Scientist: The target is a CENP-V/GFA domain-containing protein from Alphaproteobacteria: MVMEGGCACGEVRYRVDADPIFVNNCHCSLCQRQSGAASAVNAFVEVDHLHLLSGDLSEHVVPTGSGKTQVIVRCANCGTAVWSFYPRLGRAGAAIRVGTLDDRSAIRPDAAIFVADRSDWTALPADVPVFEASYKPADVLPPDRLARLMALAARAEPLA

The starting minibinder is: GNQSYYSNREMLEMLQAMKEAVLAGDPEKADEDPWVDSPEDFLEILDYLIAYLKEQVKKEEAQ

A model of the two together, with the target as the first chain:
Amino acid sequence: MVMEGGCACGEVRYRVDADPIFVNNCHCSLCQRQSGAASAVNAFVEVDHLHLLSGDLSEHVVPTGSGKTQVIVRCANCGTAVWSFYPRLGRAGAAIRVGTLDDRSAIRPDAAIFVADRSDWTALPADVPVFEASYKPADVLPPDRLARLMALAARAEPLA
Amino acid sequence: GNQSYYSNREMLEMLQAMKEAVLAGDPEKADEDPWVDSPEDFLEILDYLIAYLKEQVKKEEAQ
């Protein structure tokens, strides 16, 4: 499918021309702190499918919980985070902030993760696997999406 | 559509190359991969996916 999204001020616009490989609803304390929200929803795609249509981006290099690098990509004008690059897939795979898509209902989580850190007043998405921490992709993803993930991983340069 | 995806044949070749790299003695990469439990688990997942992709390529070529 083809999806479009953008930042809060409208200067950054982007297009995604593939279905996500996987989508995580992450409740970890870092996701809560980075977003100021109860959780984040990230849709992972090959960067080859992500196209900037307009606007200027800024990159913010930050440590993850493991100490390895995450890059947060934001609108240079309003600061809305639109996607990230995480360590394992590096710059080959983008984690799109699902909340910046125009039609957010077209994307559903494959799993809720790091729910051990979840605030007790929040709800979890219905009908998805729930993990106290993370999961092995082979336990959740069907073979066609798992193959895409491993093929992408084969060409990726992890972030330190 | 499915434009811009790697084809099943392209993914098969990439995973076969990854398996060869793991067998060639890069087990520290497999041990550091957060998606697998061990180098043996990684090879098992790769063998599963390679078999899956071979069947998909066979179906596409047989029509």

Colleague: Every structure and effect described here comes from computational prediction, not measurement.

Scientist: How does the binder variant with W to F at position 35 and Y to G at position 52 stack up against the start?

Colleague: Far behind in predicted binding. Loop residue W35 nestles among target R88, L89, P137, L149 and M150, while Y52 on helix 2 covers target P143 and D144. Both replacements remove bulk, but the variant cannot be placed reliably, and their effects are inseparable.

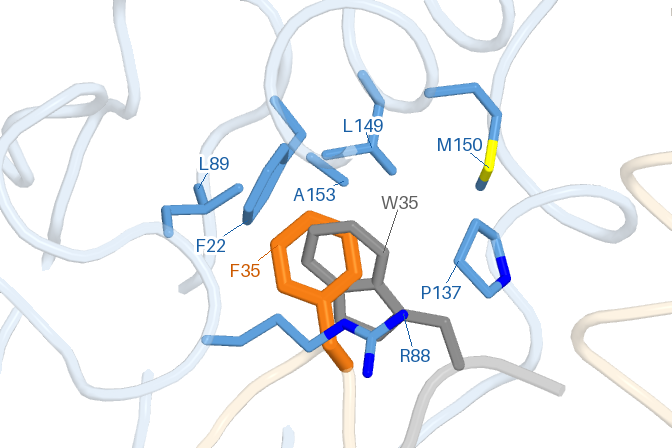
W to F at position 35 near target L89, P137 and M150, with the old side chain gray, the new orange and target residues blue. Each close-up shows one of several predicted models, with close polar atoms joined by dashes; the text goes by what most predictions agree on, which may be fewer bonds.

Scientist: Does D to T at position 37 improve or worsen binding?

Colleague: It worsens predicted binding. Loop residue D37 forms a salt bridge with target K136. Neutral threonine cannot, which probably matters, though its pose is uncertain.

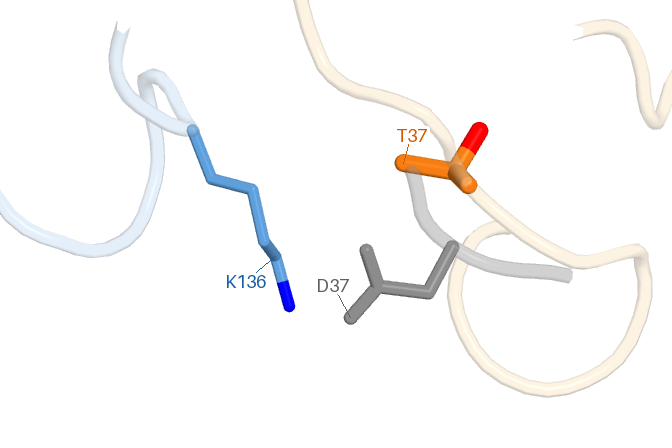
D to T at position 37, overlaid on the earlier pose beside target K136.

Scientist: What consequence does L to K at position 15 have?

Colleague: Modelled binding becomes much weaker. L15 on helix 1 rests against target M150 and A151. No dependable pose emerges, but a charge presumably suits that nonpolar patch poorly.

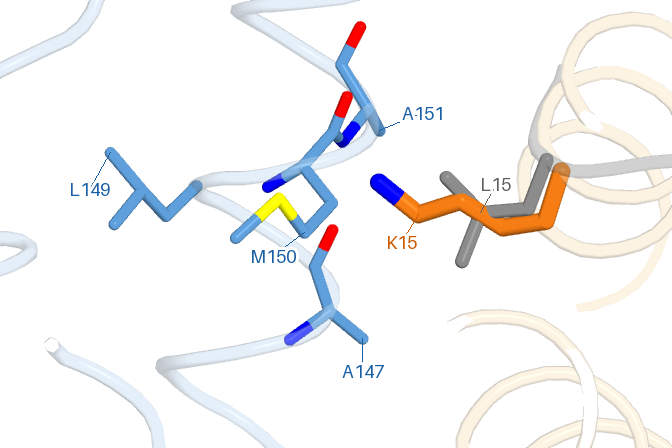
L to K at position 15, overlaid near target M150 and A151.

Scientist: With Y to T at position 48 and Y to V at position 52, is affinity lost or gained?

Colleague: A large loss is predicted, with no clear pose. Both helix 2 tyrosines lie against target P143, which short, branched side chains may struggle to reach.

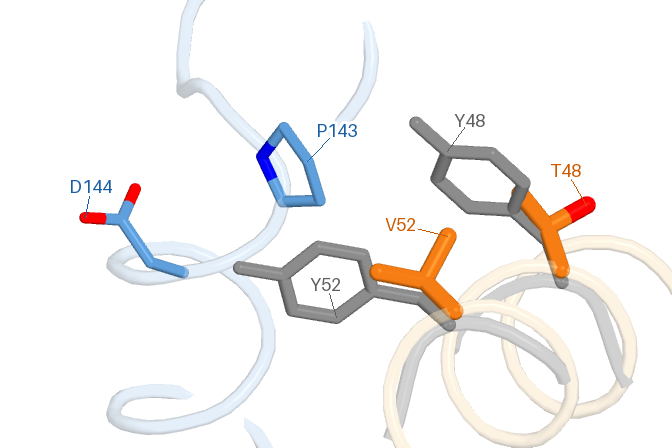
Y to T at position 48 and Y to V at position 52, overlaid near target P143 and D144.

Scientist: True or false: Y to Q at position 6 weakens binding.

Colleague: True, and greatly, in the prediction. Loop residue Y6 leans on target R155 and hydrogen-bonds to it. Glutamine may not reproduce that here, though its placement is uncertain.

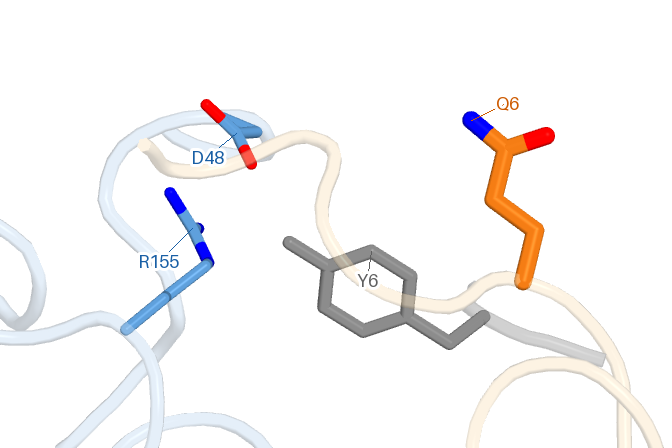
Y to Q at position 6, overlaid near target D48 and R155.

Scientist: How does M to I at position 14 compare with the baseline?

Colleague: It falls behind in predicted binding. Either helix 1 residue touches target A151, but packing on target R155 and M150 thins, and binder D41 loses its salt bridge to target K136. Isoleucine's branching may shift the fit.

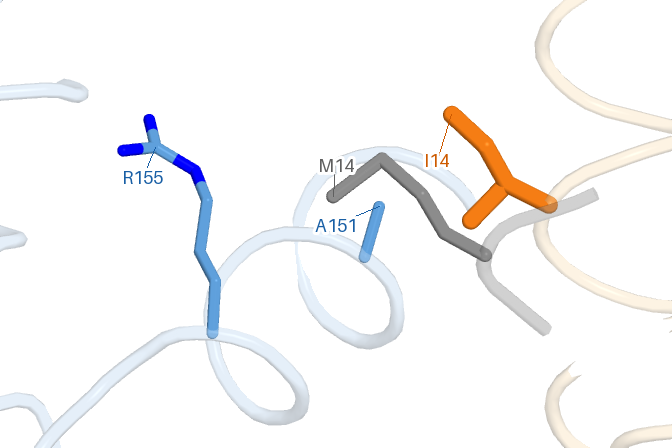
M to I at position 14 near target A151 and R155.

Scientist: Does D to P at position 33 help or hurt?

Colleague: It hurts computed binding. Proline cannot keep this loop's salt bridge to target R88, and no trustworthy pose shows anything compensating.

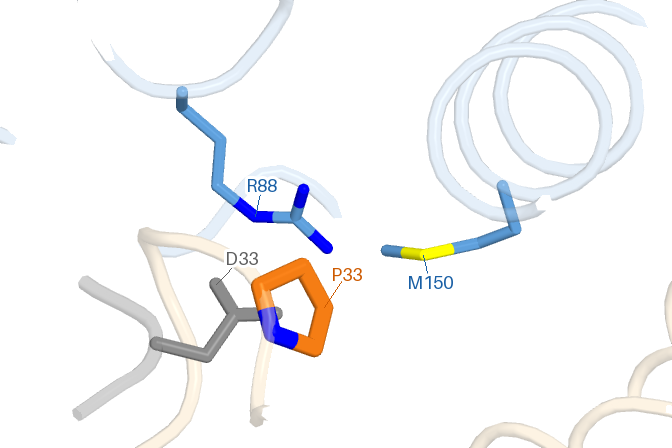
D to P at position 33, overlaid near target R88 and M150.

Scientist: What does W to Y at position 35 do?

Colleague: Predicted binding becomes much weaker, leaving the pose unresolved. A smaller ring bearing a hydroxyl probably fills tryptophan's largely nonpolar pocket poorly.

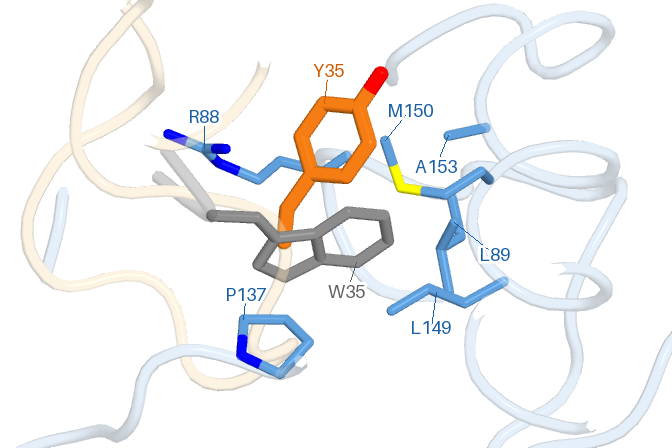
W to Y at position 35 among target L89, P137, L149 and M150.

Scientist: Does F to H at position 42 lose or gain affinity?

Colleague: It gains predicted affinity and becomes the baseline. F42 on helix 2 only grazes target M150, and histidine makes no consistent contact, so the contacts don't explain the gain.

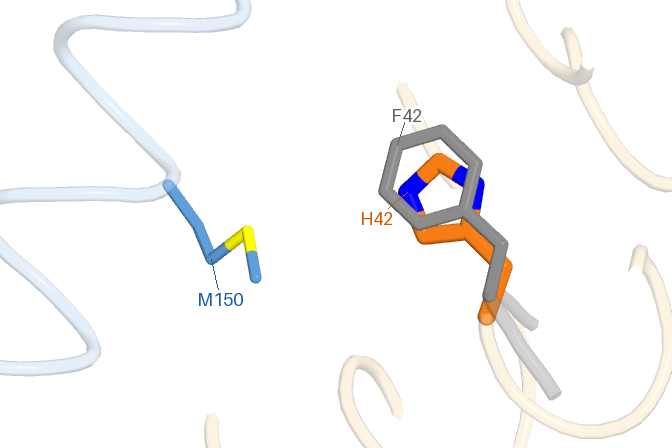
F to H at position 42 near target M150.

Scientist: True or false: D to K at position 31 with D to P at position 33 weakens binding.

Colleague: False; predicted binding strengthens, and both are kept. Where D31 had no stable contact, K31 meets target A154 and hydrogen-bonds to the target's A156 backbone. P33 trades the salt bridge for packing against target M150 and A153. Proline alone hurt earlier, so its effect apparently depends on its surroundings.

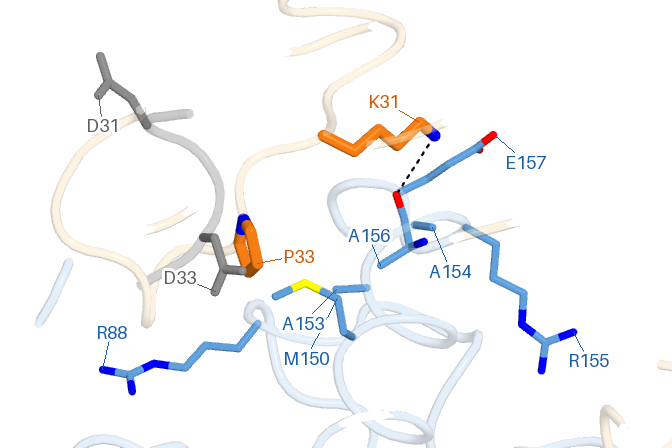
D to K at position 31 and D to P at position 33 near target M150, A153, A154 and A156.

Scientist: How does S to V at position 4 stack up?

Colleague: Behind the baseline in modelled binding. The loop serine just brushes target D48, whereas valine reaches target E46, D48 and H49. However, contacts with target R148, M150 and R155 are lost, perhaps outweighing that.

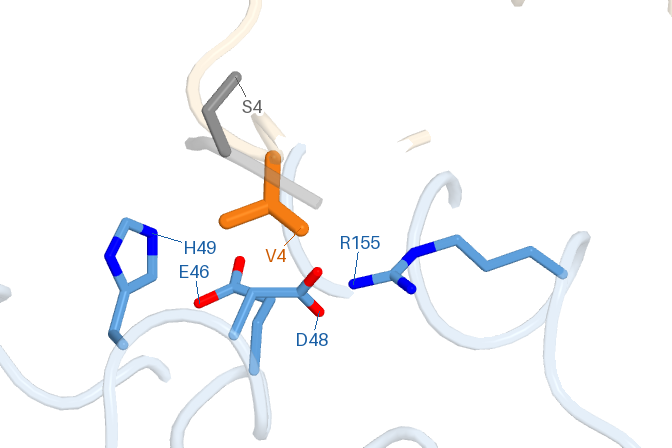
S to V at position 4 near target E46, D48 and H49.

Scientist: Does I to E at position 45 improve or worsen binding?

Colleague: It sharply worsens predicted binding. Both residues touch target M150 from helix 2, but glutamate probably pays for bringing a charge into nonpolar surroundings.

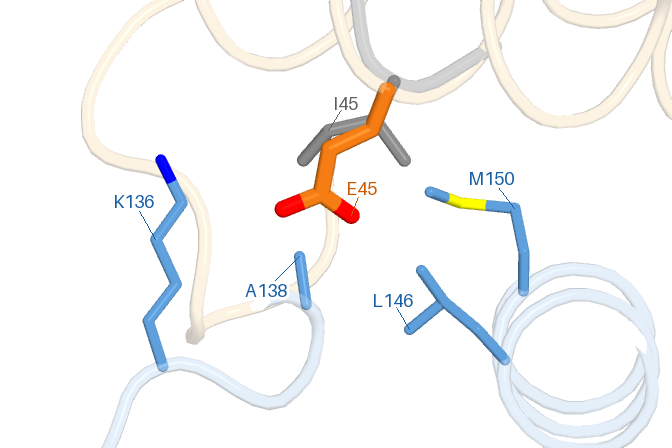
I to E at position 45 near target A138, L146 and M150.

Scientist: What follows from N to L at position 2?

Colleague: Much weaker computed binding. Neither loop residue holds a target contact. Elsewhere, binder L15 and M18 leave target M150, and binder K31 loses its hydrogen bond, for no evident reason.

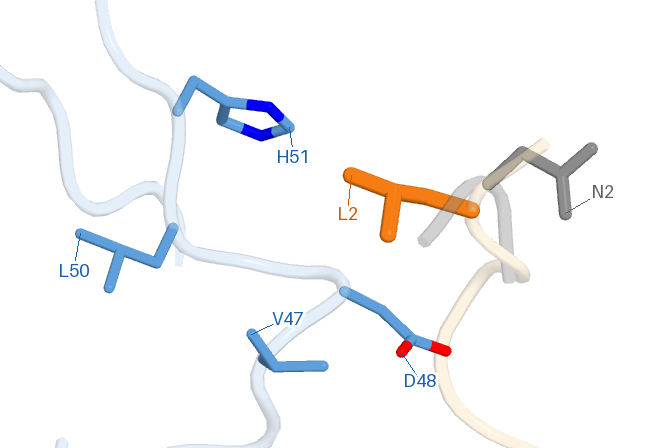
N to L at position 2 near target D48 and H51.

Scientist: Do M to Y at position 11 and H to F at position 42 together lose or gain affinity?

Colleague: They lose considerable predicted affinity. On helix 1, Y11 retains target R148 and A151 but loses A147, and binder L15 loses its packing. Position 42 now touches target M150 either way. Tyrosine may crowd the interface, but phenylalanine also reverses an earlier gain, so neither takes sole blame.

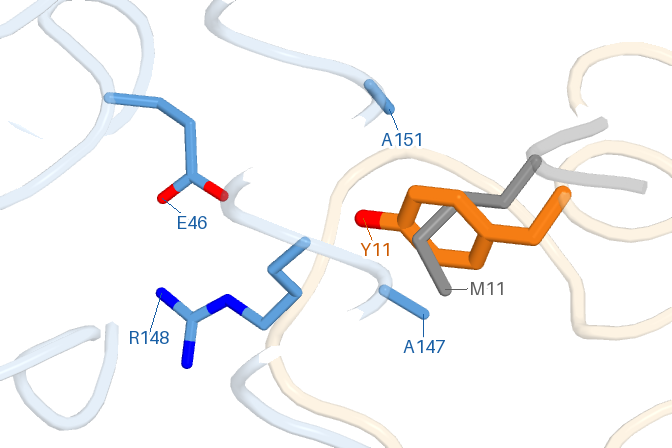
M to Y at position 11 near target A147, R148 and A151.

Scientist: True or false: K to M at position 31 weakens binding.

Colleague: True, by a wide predicted margin. Methionine still meets target A154 but loses the hydrogen bond to target A156, suggesting that lysine's charged tip matters in this loop.

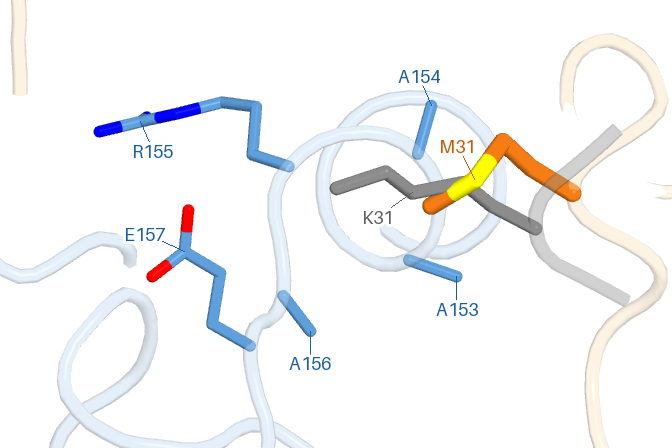
K to M at position 31 near target A154 and A156.

Scientist: Where does L to F at position 15 stand against the baseline?

Colleague: Ahead in predicted binding, so it is carried forward. Phenylalanine keeps target M150 and A151 and adds A147, plausibly covering that nonpolar face more fully. Binder K31 loses its hydrogen bond, so that bond appears dispensable here.

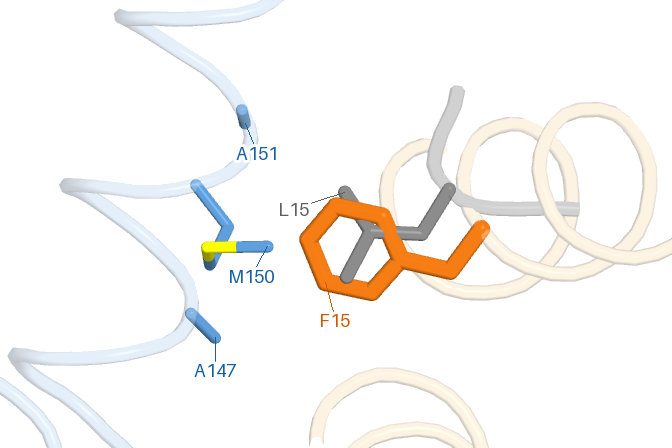
L to F at position 15 near target A147, M150 and A151.

Scientist: On this baseline, does Y to Q at position 6 improve or worsen binding?

Colleague: Neither; the prediction looks neutral, and tyrosine stays. Y6 rests on target A151 and R155, which glutamine only skims. Tyrosine may matter less than before because its hydrogen bond is already absent and other contacts support the interface.

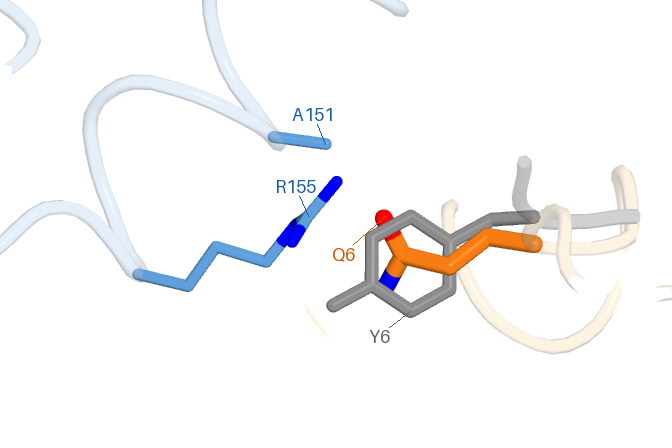
Y to Q at position 6 near target A151 and R155.

Scientist: What consequence do N to Y at position 2 and M to H at position 18 have?

Colleague: Predicted binding weakens. N2 now grazes target M1 and D19, while Y2 settles against target D17 and A18. On helix 1, H18 nearly loses methionine's contact with target A154, and binder K31, P33 and W35 shed contacts too. Either replacement could be responsible.

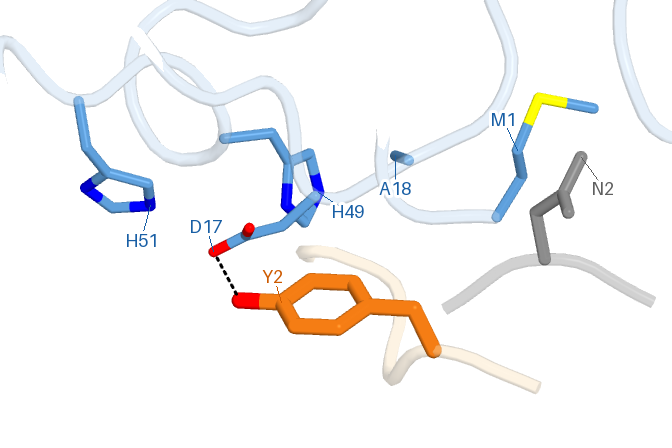
N to Y at position 2 near target D17 and A18, with the old binder overlaid on the new pose.

Scientist: Does Y to P at position 5 lose or gain affinity?

Colleague: It gains predicted affinity and is kept. Proline retains target E46 and D48, giving up R155 and a backbone hydrogen bond to target H49. Binder Q3 now touches target A18 and hydrogen-bonds to D19, perhaps because proline reshapes the loop.

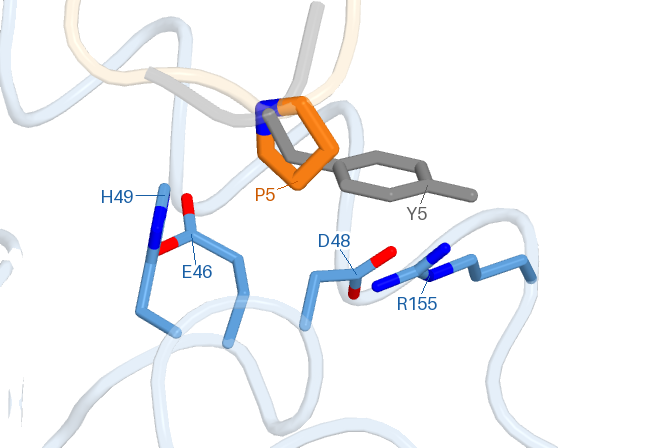
Y to P at position 5 near target E46, D48 and H49.

Scientist: Which design ranks best overall?

Colleague: The one carrying P5, F15, K31, P33 and H42, far ahead of the start in predicted binding: GNQSPYSNREMLEMFQAMKEAVLAGDPEKAKEPPWVDSPEDHLEILDYLIAYLKEQVKKEEAQ

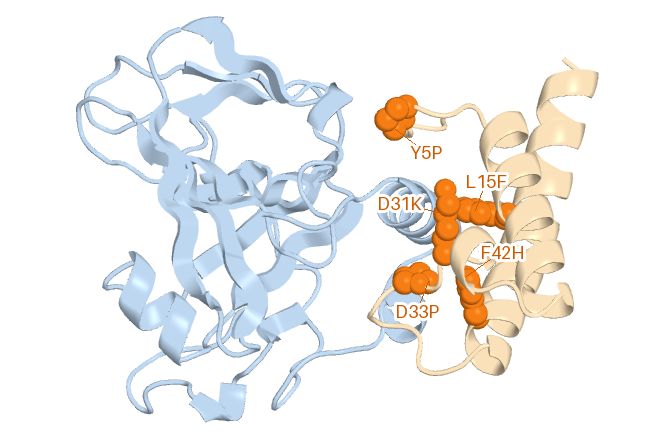
The final complex, with the target pale blue, the binder pale orange and side chains differing from the start as orange spheres.

Scientist: What does this target want from a binder?

Colleague: The predictions favor nonpolar coverage of the target helix from P143 to A154. On the binder, that means tryptophan at 35, phenylalanine at 15, isoleucine at 45 and methionine at 14. Binder M11, M18, Y48, L49 and Y52 also line this face, though no variant isolates them. Around it, the favored binder residues are aspartate at 37 facing target K136, lysine at 31 paired with proline at 33, proline at 5 and histidine at 42, while the need for Y6 depends on context. The predictions disfavor smaller rings at 35, lysine at 15, glutamate at 45, and the nonpolar replacements tried at 2, 4 and 31.